Mutational analysis of a nanobody designed against the BRCT domain of Cryptococcus DNA ligase 4

The starting design was a 120-residue nanobody (VHH) modelled against a largely acidic surface on the BRCT domain of DNA ligase 4 from Cryptococcus neoformans var. neoformans serotype D. All structures were computer models, and effects on binding were predicted from their interfaces rather than measured.

Target sequence: DEDRIFYHLAFYIDTAKNAAVNGLESSSPSFDTQERLVKVEKLLIENGGRVARSISDPKLTHIIMDDEDSRRYVELTRKTAMPKRKHIVTPKWVEDCVDEETLLDEDLYKP

Starting nanobody: QVQLQESGGGLVQPGGSLRLSCAASGSFLSDGINGWYRQAPGKQREQVATILRSGGTIYADSVKGRFTISRDNAKNTVYLQMNSLKPEDTAVYYCNALERLGRGNYIESWGQGTQVTVSS

Backbone model:
Amino acid sequence: DEDRIFYHLAFYIDTAKNAAVNGLESSSPSFDTQERLVKVEKLLIENGGRVARSISDPKLTHIIMDDEDSRRYVELTRKTAMPKRKHIVTPKWVEDCVDEETLLDEDLYKP
Amino acid sequence: QVQLQESGGGLVQPGGSLRLSCAASGSFLSDGINGWYRQAPGKQREQVATILRSGGTIYADSVKGRFTISRDNAKNTVYLQMNSLKPEDTAVYYCNALERLGRGNYIESWGQGTQVTVSS
């Protein structure tokens, strides 16, 4: 549906499960962080977004990750730079987009 | 579509303060999203601060704790209070407005900019 907020966008969500499946470095995120990421996945799907299974998905546009993990930010930036740089943003970006009913500029939501 | 005019820029010493204003006409700011951006010579325009419809605010890391965005609905004006100014804050500052039309739809408007120069 072209009117959905996240129409045509594809998302990798950096949960511990997804990180393990994609061969990313180990981390021990808090329960609250994981719960927030799971809730964000539902928000994305409910609002027209596609959740990608792999960080190598050629149509990937966005990466959602925890705002307190700078080492993971560097890792994800490097591993998803090609063919085109992706927007790496915190869960707050998704939550605010849904609350505002519009796609917000990603620049202030970088982890 | 809203029309925006910035004011309040000028020359200030490091550590000083300025308050930028962005007066809106032709439409109301109160049901929209407003932001301040800046562009230094030879650099791309960057987002500095955003105020959401709810009143929630978001800031670039480089200005957190020093800059405050606010909106006065009665005056149809958005402000940027800039404290503890540094030479790297030197730029042309632009305000913008996103007027909500519906889900996934918005109209974006920009002001003409106001120069801020932080120099000893």

Residues were numbered sequentially along each chain, not by an antibody scheme; those of the target are marked as such, and all others belong to the nanobody. In CDR2, Leu52 lay against Asp96 and Glu100 of a target helix. Arg53 formed a salt bridge and a backbone hydrogen bond with target Glu100, which Ile33 of CDR1 also touched. Ile58 covered target Leu108 and Tyr109, framework Gln47 met target Asp105 and Leu108, and Arg100 of CDR3 paired with target Glu101. Each mutant was built on, and compared with, the best design so far, termed the reference.

The CDR2 mutation L52R was strongly disfavored by the calculation. Leu52 had rested against target Asp96 and Glu100, but the mutant could not be placed reliably on the target. Although arginine complements acidic residues in charge, the result suggested that a compact nonpolar side chain fitted this space better.

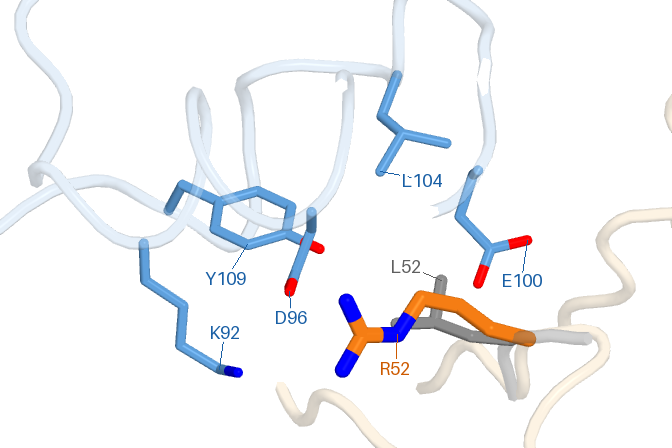
L52R laid onto the reference pose near target Asp96, Glu100 and Leu104, with the old side chain gray, the new one orange and target residues blue. Dashes in these pictures mark polar contacts in a single prediction; only those that persist from model to model count as bonds in the text.

R53M, also in CDR2, made the modelled interaction much weaker and left the binding mode uncertain. Arg53 had paired with target Glu100 and hydrogen-bonded to the backbone of target Asp99. Methionine is similarly long and flexible but has no charge or side-chain hydrogen-bond donor, so the loss was probably that of the guanidinium group.

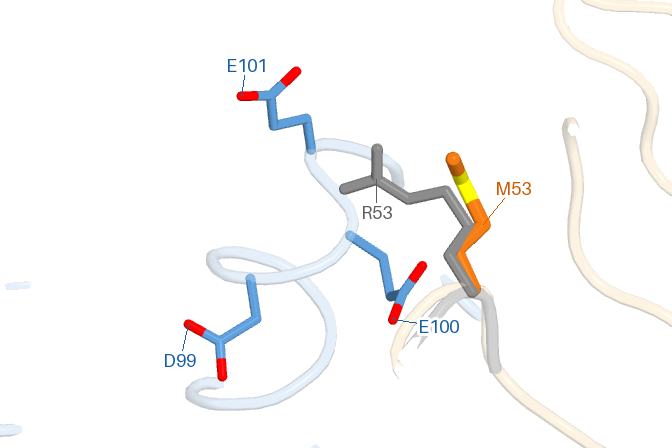
R53M laid onto the reference pose beside target Asp99, Glu100 and Glu101.

The CDR2 mutant R53L/I58T/Y59R underperformed badly in silico. No dependable complex emerged. Leucine could not replace the salt bridge of Arg53, threonine offered less nonpolar surface to target Leu108 and Tyr109, and Tyr59 had only grazed target Leu108. Removal of Arg53 may have sufficed, but the mutations were not separated.

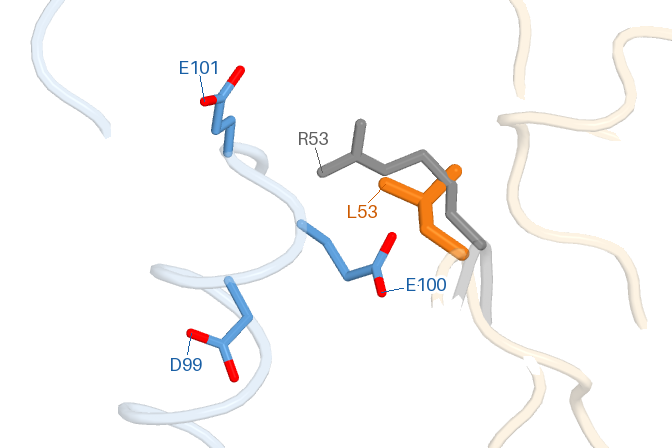
R53L laid onto the reference pose with target Asp99, Glu100 and Glu101.

With I33P/L52F/S54R/R103G, spanning all three CDRs, the modelled interaction became far weaker. Its geometry was again unresolved. Ser54 and Arg103 had been marginal to the interface, whereas Ile33 and Leu52 both leaned on target Glu100. A backbone-constraining proline and a bulky phenyl ring may have disturbed that fit.

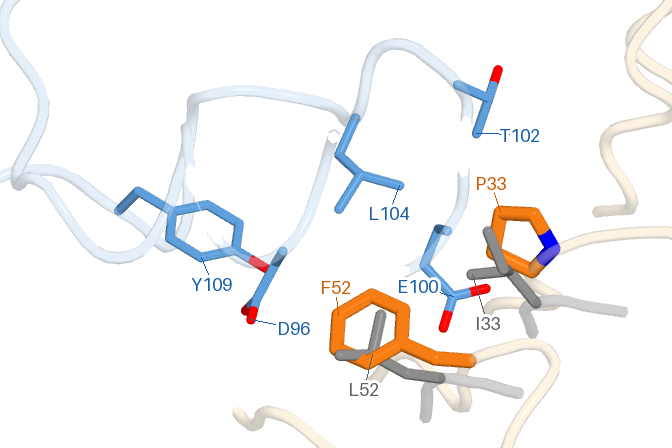
L52F and I33P with target Asp96, Glu100, Thr102, Leu104 and Tyr109.

G104Y, in CDR3, was favored by the calculation and became the reference. Gly104 had only brushed target Glu101, while the tyrosine lay against target Asp3, in a loop near the amino terminus. Elsewhere, Ile33 reached target Thr102, Leu52 reached target Leu104, and the Ser54 backbone hydrogen-bonded to target Glu100, although Arg53 lost its bond to target Asp99. The benefit may therefore have come partly from a resettling of the whole interface.

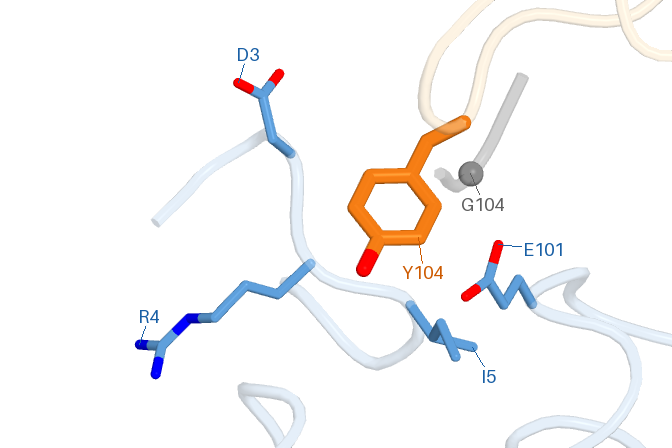
G104Y with target Asp3, Arg4, Ile5 and Glu101.

L52F/I58L/Y104G underperformed the reference in silico. Phe52 kept target Glu100 and Leu104 but lost target Asp96, and the backbone hydrogen bonds from Arg53 and Ser54 to target Glu100 disappeared. Leu58 preserved the contacts of isoleucine, while Gly104 gave up target Asp3. The larger ring may have displaced CDR2, but its effect could not be distinguished from those of the other mutations.

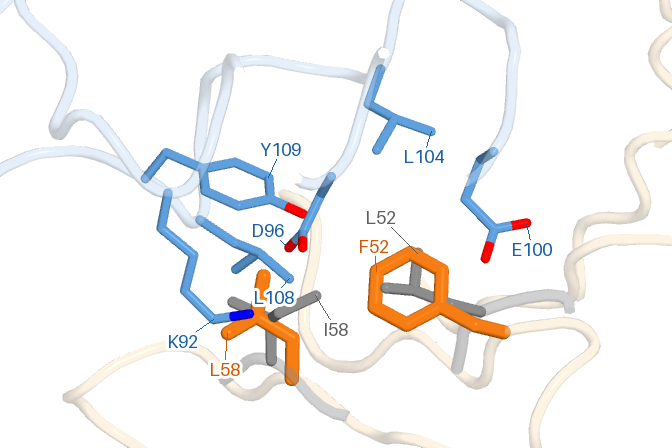
L52F and I58L with target Asp96, Glu100, Leu104, Leu108 and Tyr109.

The CDR3 mutant L98K/R103S/Y104G left the modelled interaction essentially unchanged and was not retained. Leu98 had skimmed target Thr102, and lysine came only loosely near target Asp105. Position 103 remained peripheral. Position 104 lost its contact with target Asp3 and Ile33 left target Thr102, while Arg53 recovered its bond to target Asp99. Tyr104 thus appeared dispensable in this combination.

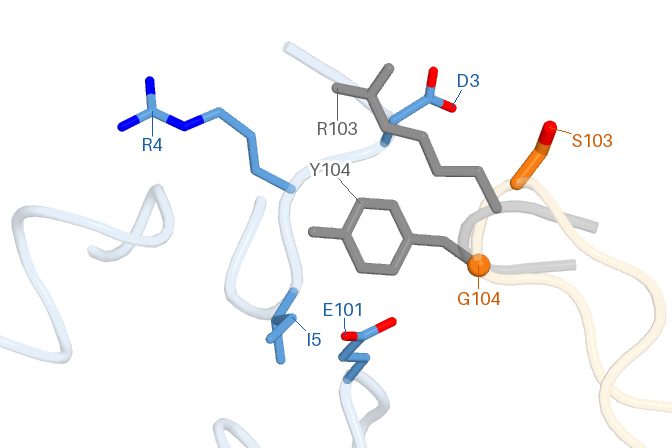
Y104G and R103S with target Asp3, Arg4, Ile5 and Glu101.

The calculation disfavored the single CDR1 mutation I33V. Valine, shorter by one carbon, still met target Glu100 and Leu104 but no longer reached target Thr102. Leu52 also lost target Leu104, and Ser54 its hydrogen bond. In this background, the smaller side chain apparently loosened the neighboring CDR2 contacts.

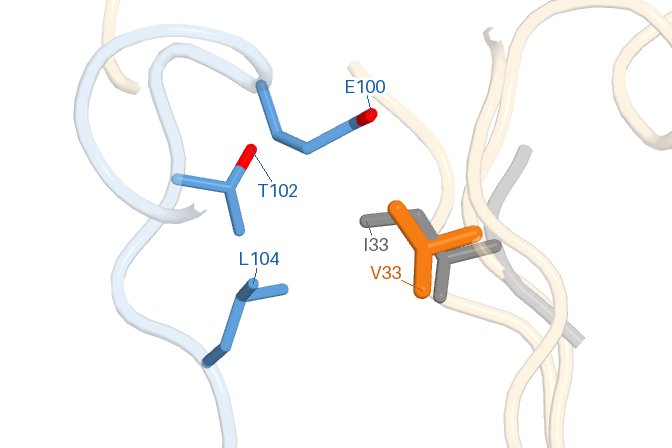
I33V with target Glu100, Thr102 and Leu104.

G56Q/L98R strengthened the modelled interaction and became the reference, retaining Tyr104. In CDR2, where glycine had made no lasting contact, Gln56 hydrogen-bonded to target Lys92. In CDR3, Arg98 turned a glancing contact into hydrogen bonds with target Thr102 and the backbone of target Leu103. Arg103 also formed a salt bridge with target Glu101, though Ile33 lost target Thr102. Both new side chains supplied reach and polar groups, and either could have driven the gain.

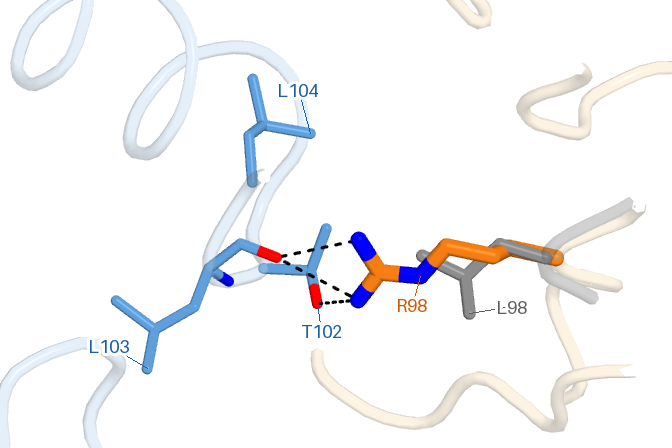
L98R with target Thr102, Leu103 and Leu104.

Y59N/R103E/Y104W/Y106F was disfavored by the calculation. Glu103 lost the salt bridge to target Glu101, as expected on placing a carboxylate near an acidic surface. Phe106 stayed against target Thr102 but lacked the hydroxyl with which tyrosine could bond to the backbone of target Glu100. Trp104 lay on target Asp3, whereas Tyr104 in this reference had touched target Ile5 and Glu101. Asn59 remained peripheral. The lost polar contacts offered a plausible, though unproven, explanation.

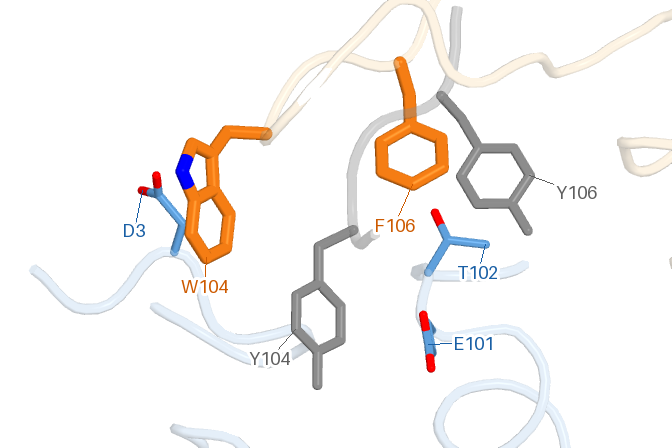
Y104W and Y106F near target Asp3, Glu101 and Thr102, with the reference nanobody laid onto the new pose.

The CDR3 mutant Y104G/N105G outperformed the reference in silico and replaced it. Gly104 exchanged the ring contacts with target Ile5 and Glu101 for a backbone-to-backbone hydrogen bond with target Asp3, while position 105 had no persistent contact before or after. Ile33 gained target Thr102 and Leu104, and Gln47 gained a backbone hydrogen bond to target Asp107. Arg103 lost its salt bridge to target Glu101, and Tyr106 its bond to target Glu100. Adjacent glycines may have let the loop adopt a better-fitting shape, making the preference at position 104 dependent on its neighbors.

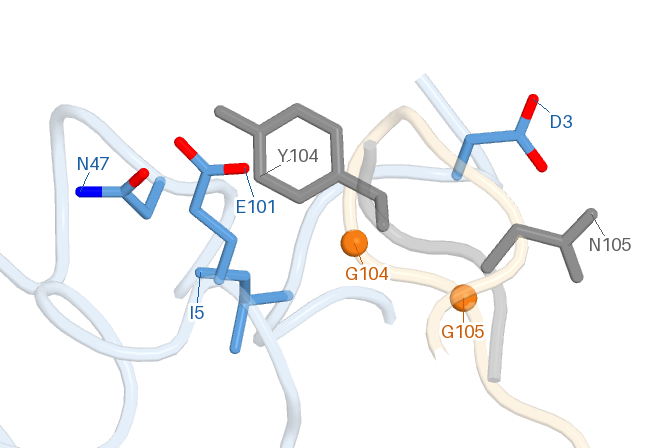
Y104G and N105G with target Asp3, Ile5, Asn47 and Glu101.

I33V/I58L performed about as well as the reference in silico and was not adopted. Val33 kept target Leu104 but lost target Glu100 and Thr102, while Leu58 covered target Leu108 and Tyr109 as before. Thr50 lost contact with target Leu108, and Arg53 a hydrogen bond to target Thr102. The contacts did not explain why these losses carried no clear cost.

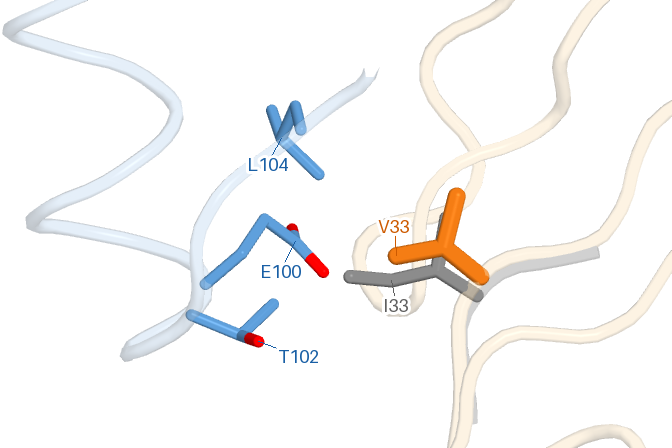
I33V beside target Glu100, Thr102 and Leu104.

For I33G/R53Y/R103Y, the modelled interaction was far weaker. Gly33 abandoned target Glu100, Thr102 and Leu104. Tyr53 kept only its backbone hydrogen bond to target Glu100, losing the salt bridge and the other arginine contacts. Tyr103 still touched target Asp3 but could not form the salt bridge that Arg103 made there in this reference. Nonpolar contact and charge pairing were thus removed together, and both probably contributed.

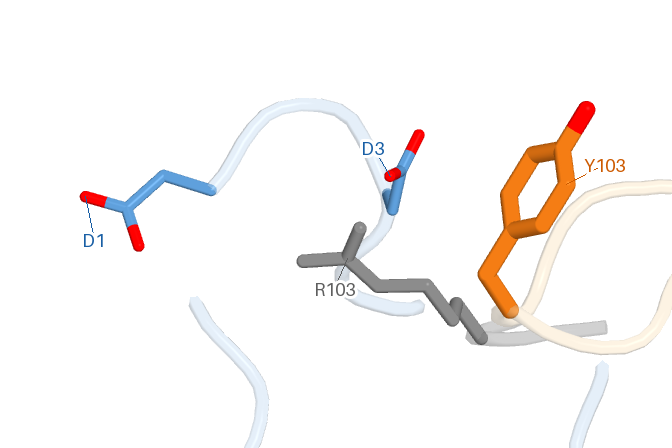
R103Y with target Asp1 and Asp3.

The calculation strongly disfavored I33T/L52N/S54I/G105S. The mutant had no well-defined position on the target. Ser54 and Gly105 had contributed little direct contact, but Ile33 and Leu52 had jointly covered target Leu104 and Glu100. Making both polar probably undermined this nonpolar cluster.

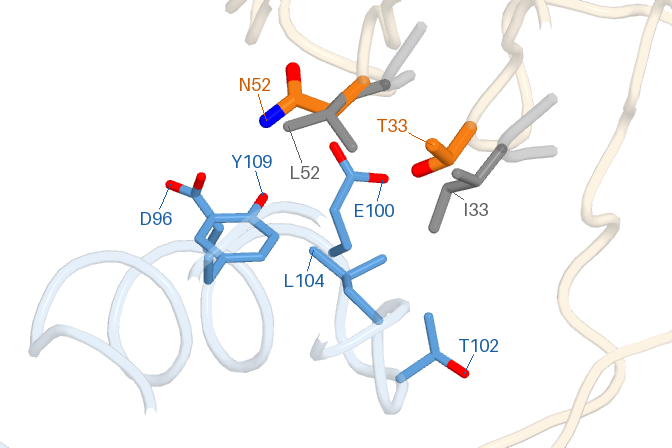
L52N and I33T with target Asp96, Glu100, Thr102, Leu104 and Tyr109.

L52S/I58Q, confined to CDR2, fell far below the reference in silico. No trustworthy docking geometry was obtained. Serine was presumably too small and polar to replace Leu52 against target Asp96, Glu100 and Leu104, while glutamine brought an amide to the hydrophobic surface of target Leu108 and Tyr109.

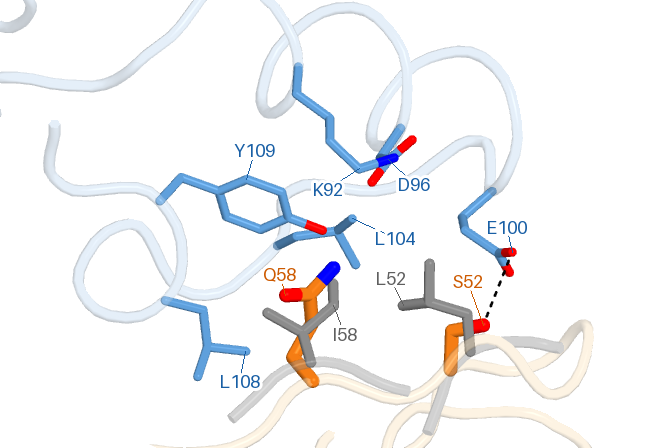
I58Q and L52S with target Asp96, Glu100, Leu104, Leu108 and Tyr109.

D31K/N34V/L101M was favored by the calculation and became the reference. Positions 31 and 34 in CDR1 and 101 in CDR3 made no consistent target contact before or after mutation, so the contacts did not account for the gain. A more positive charge near an acidic target, or altered loop conformations, remained possible causes.

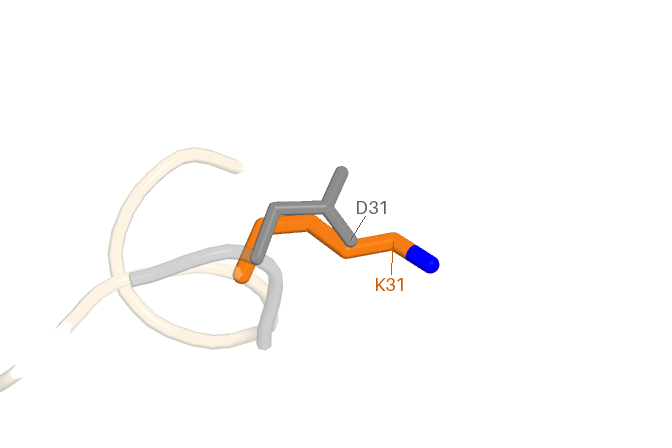
D31K, with no target residue close enough to be drawn.

With G32S/I33V/I58L/Y106H the modelled interaction grew stronger, and the mutations were retained. Ser32 remained off the target, while Val33 and Leu58 kept the contacts of the isoleucines they replaced, this time including target Thr102. His106 largely withdrew from target Thr102 and Leu103. Arg98 gained a salt bridge with target Asp105, and Gln47 lost its contacts with target Asp105 and Asp107. The new charge pair may have helped, but no individual mutation could be credited.

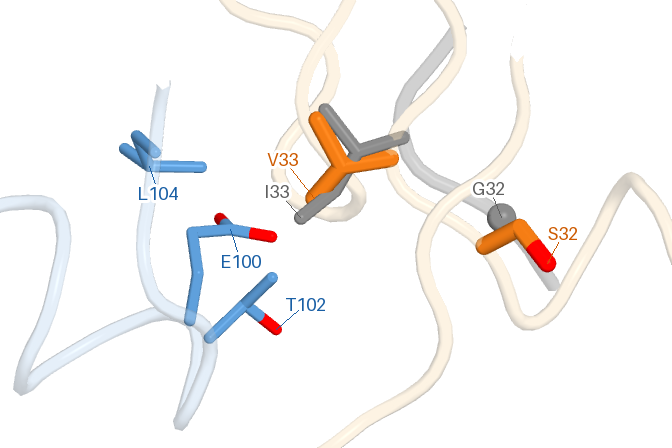
I33V and G32S with target Glu100, Thr102 and Leu104.

This mutant was the best overall, far outperforming the starting design in silico with a confidently predicted interface. It carried D31K, G32S, I33V, N34V, G56Q, I58L, L98R, L101M, N105G and Y106H, with position 104 restored to glycine. In its model, framework Tyr37 hydrogen-bonded to target Asp105, and Met101 touched target Ile5 and formed a backbone hydrogen bond with target Glu101.

Final nanobody: QVQLQESGGGLVQPGGSLRLSCAASGSFLSKSVVGWYRQAPGKQREQVATILRSGQTLYADSVKGRFTISRDNAKNTVYLQMNSLKPEDTAVYYCNARERMGRGGHIESWGQGTQVTVSS

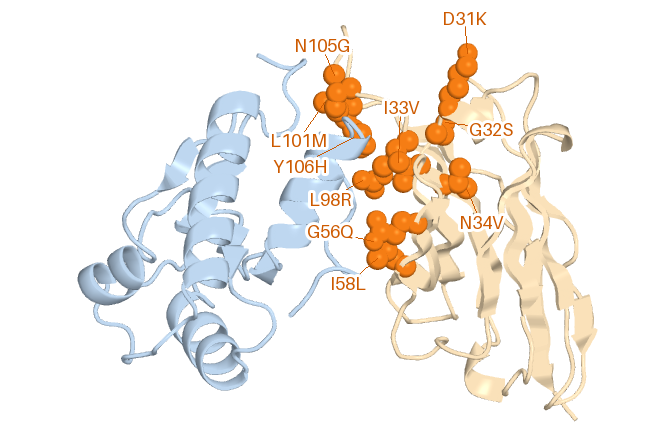
The final complex, with the target pale blue, the nanobody pale orange and side chains differing from the start shown as orange spheres.

Overall, the predictions favored aliphatic side chains surrounded by well-placed charged and polar groups. Leu52 against target Asp96, Glu100 and Leu104, and Arg53 paired with target Glu100, appeared central, since every mutant replacing either was disfavored. Isoleucine or, depending on background, valine suited position 33 over target Thr102 and Leu104, and isoleucine or leucine suited position 58 over target Leu108 and Tyr109. Around these, the best model placed Gln56 at target Lys92, Arg98 at target Asp105 and Arg100 at target Glu101, with glycines at positions 104 and 105. The calculations argued against charge or bulk at position 52 and uncharged replacements of Arg53. Less directly, from combined mutants, they also disfavored polar residues at positions 33, 52 and 58, glycine or proline at 33, and an acidic residue at 103.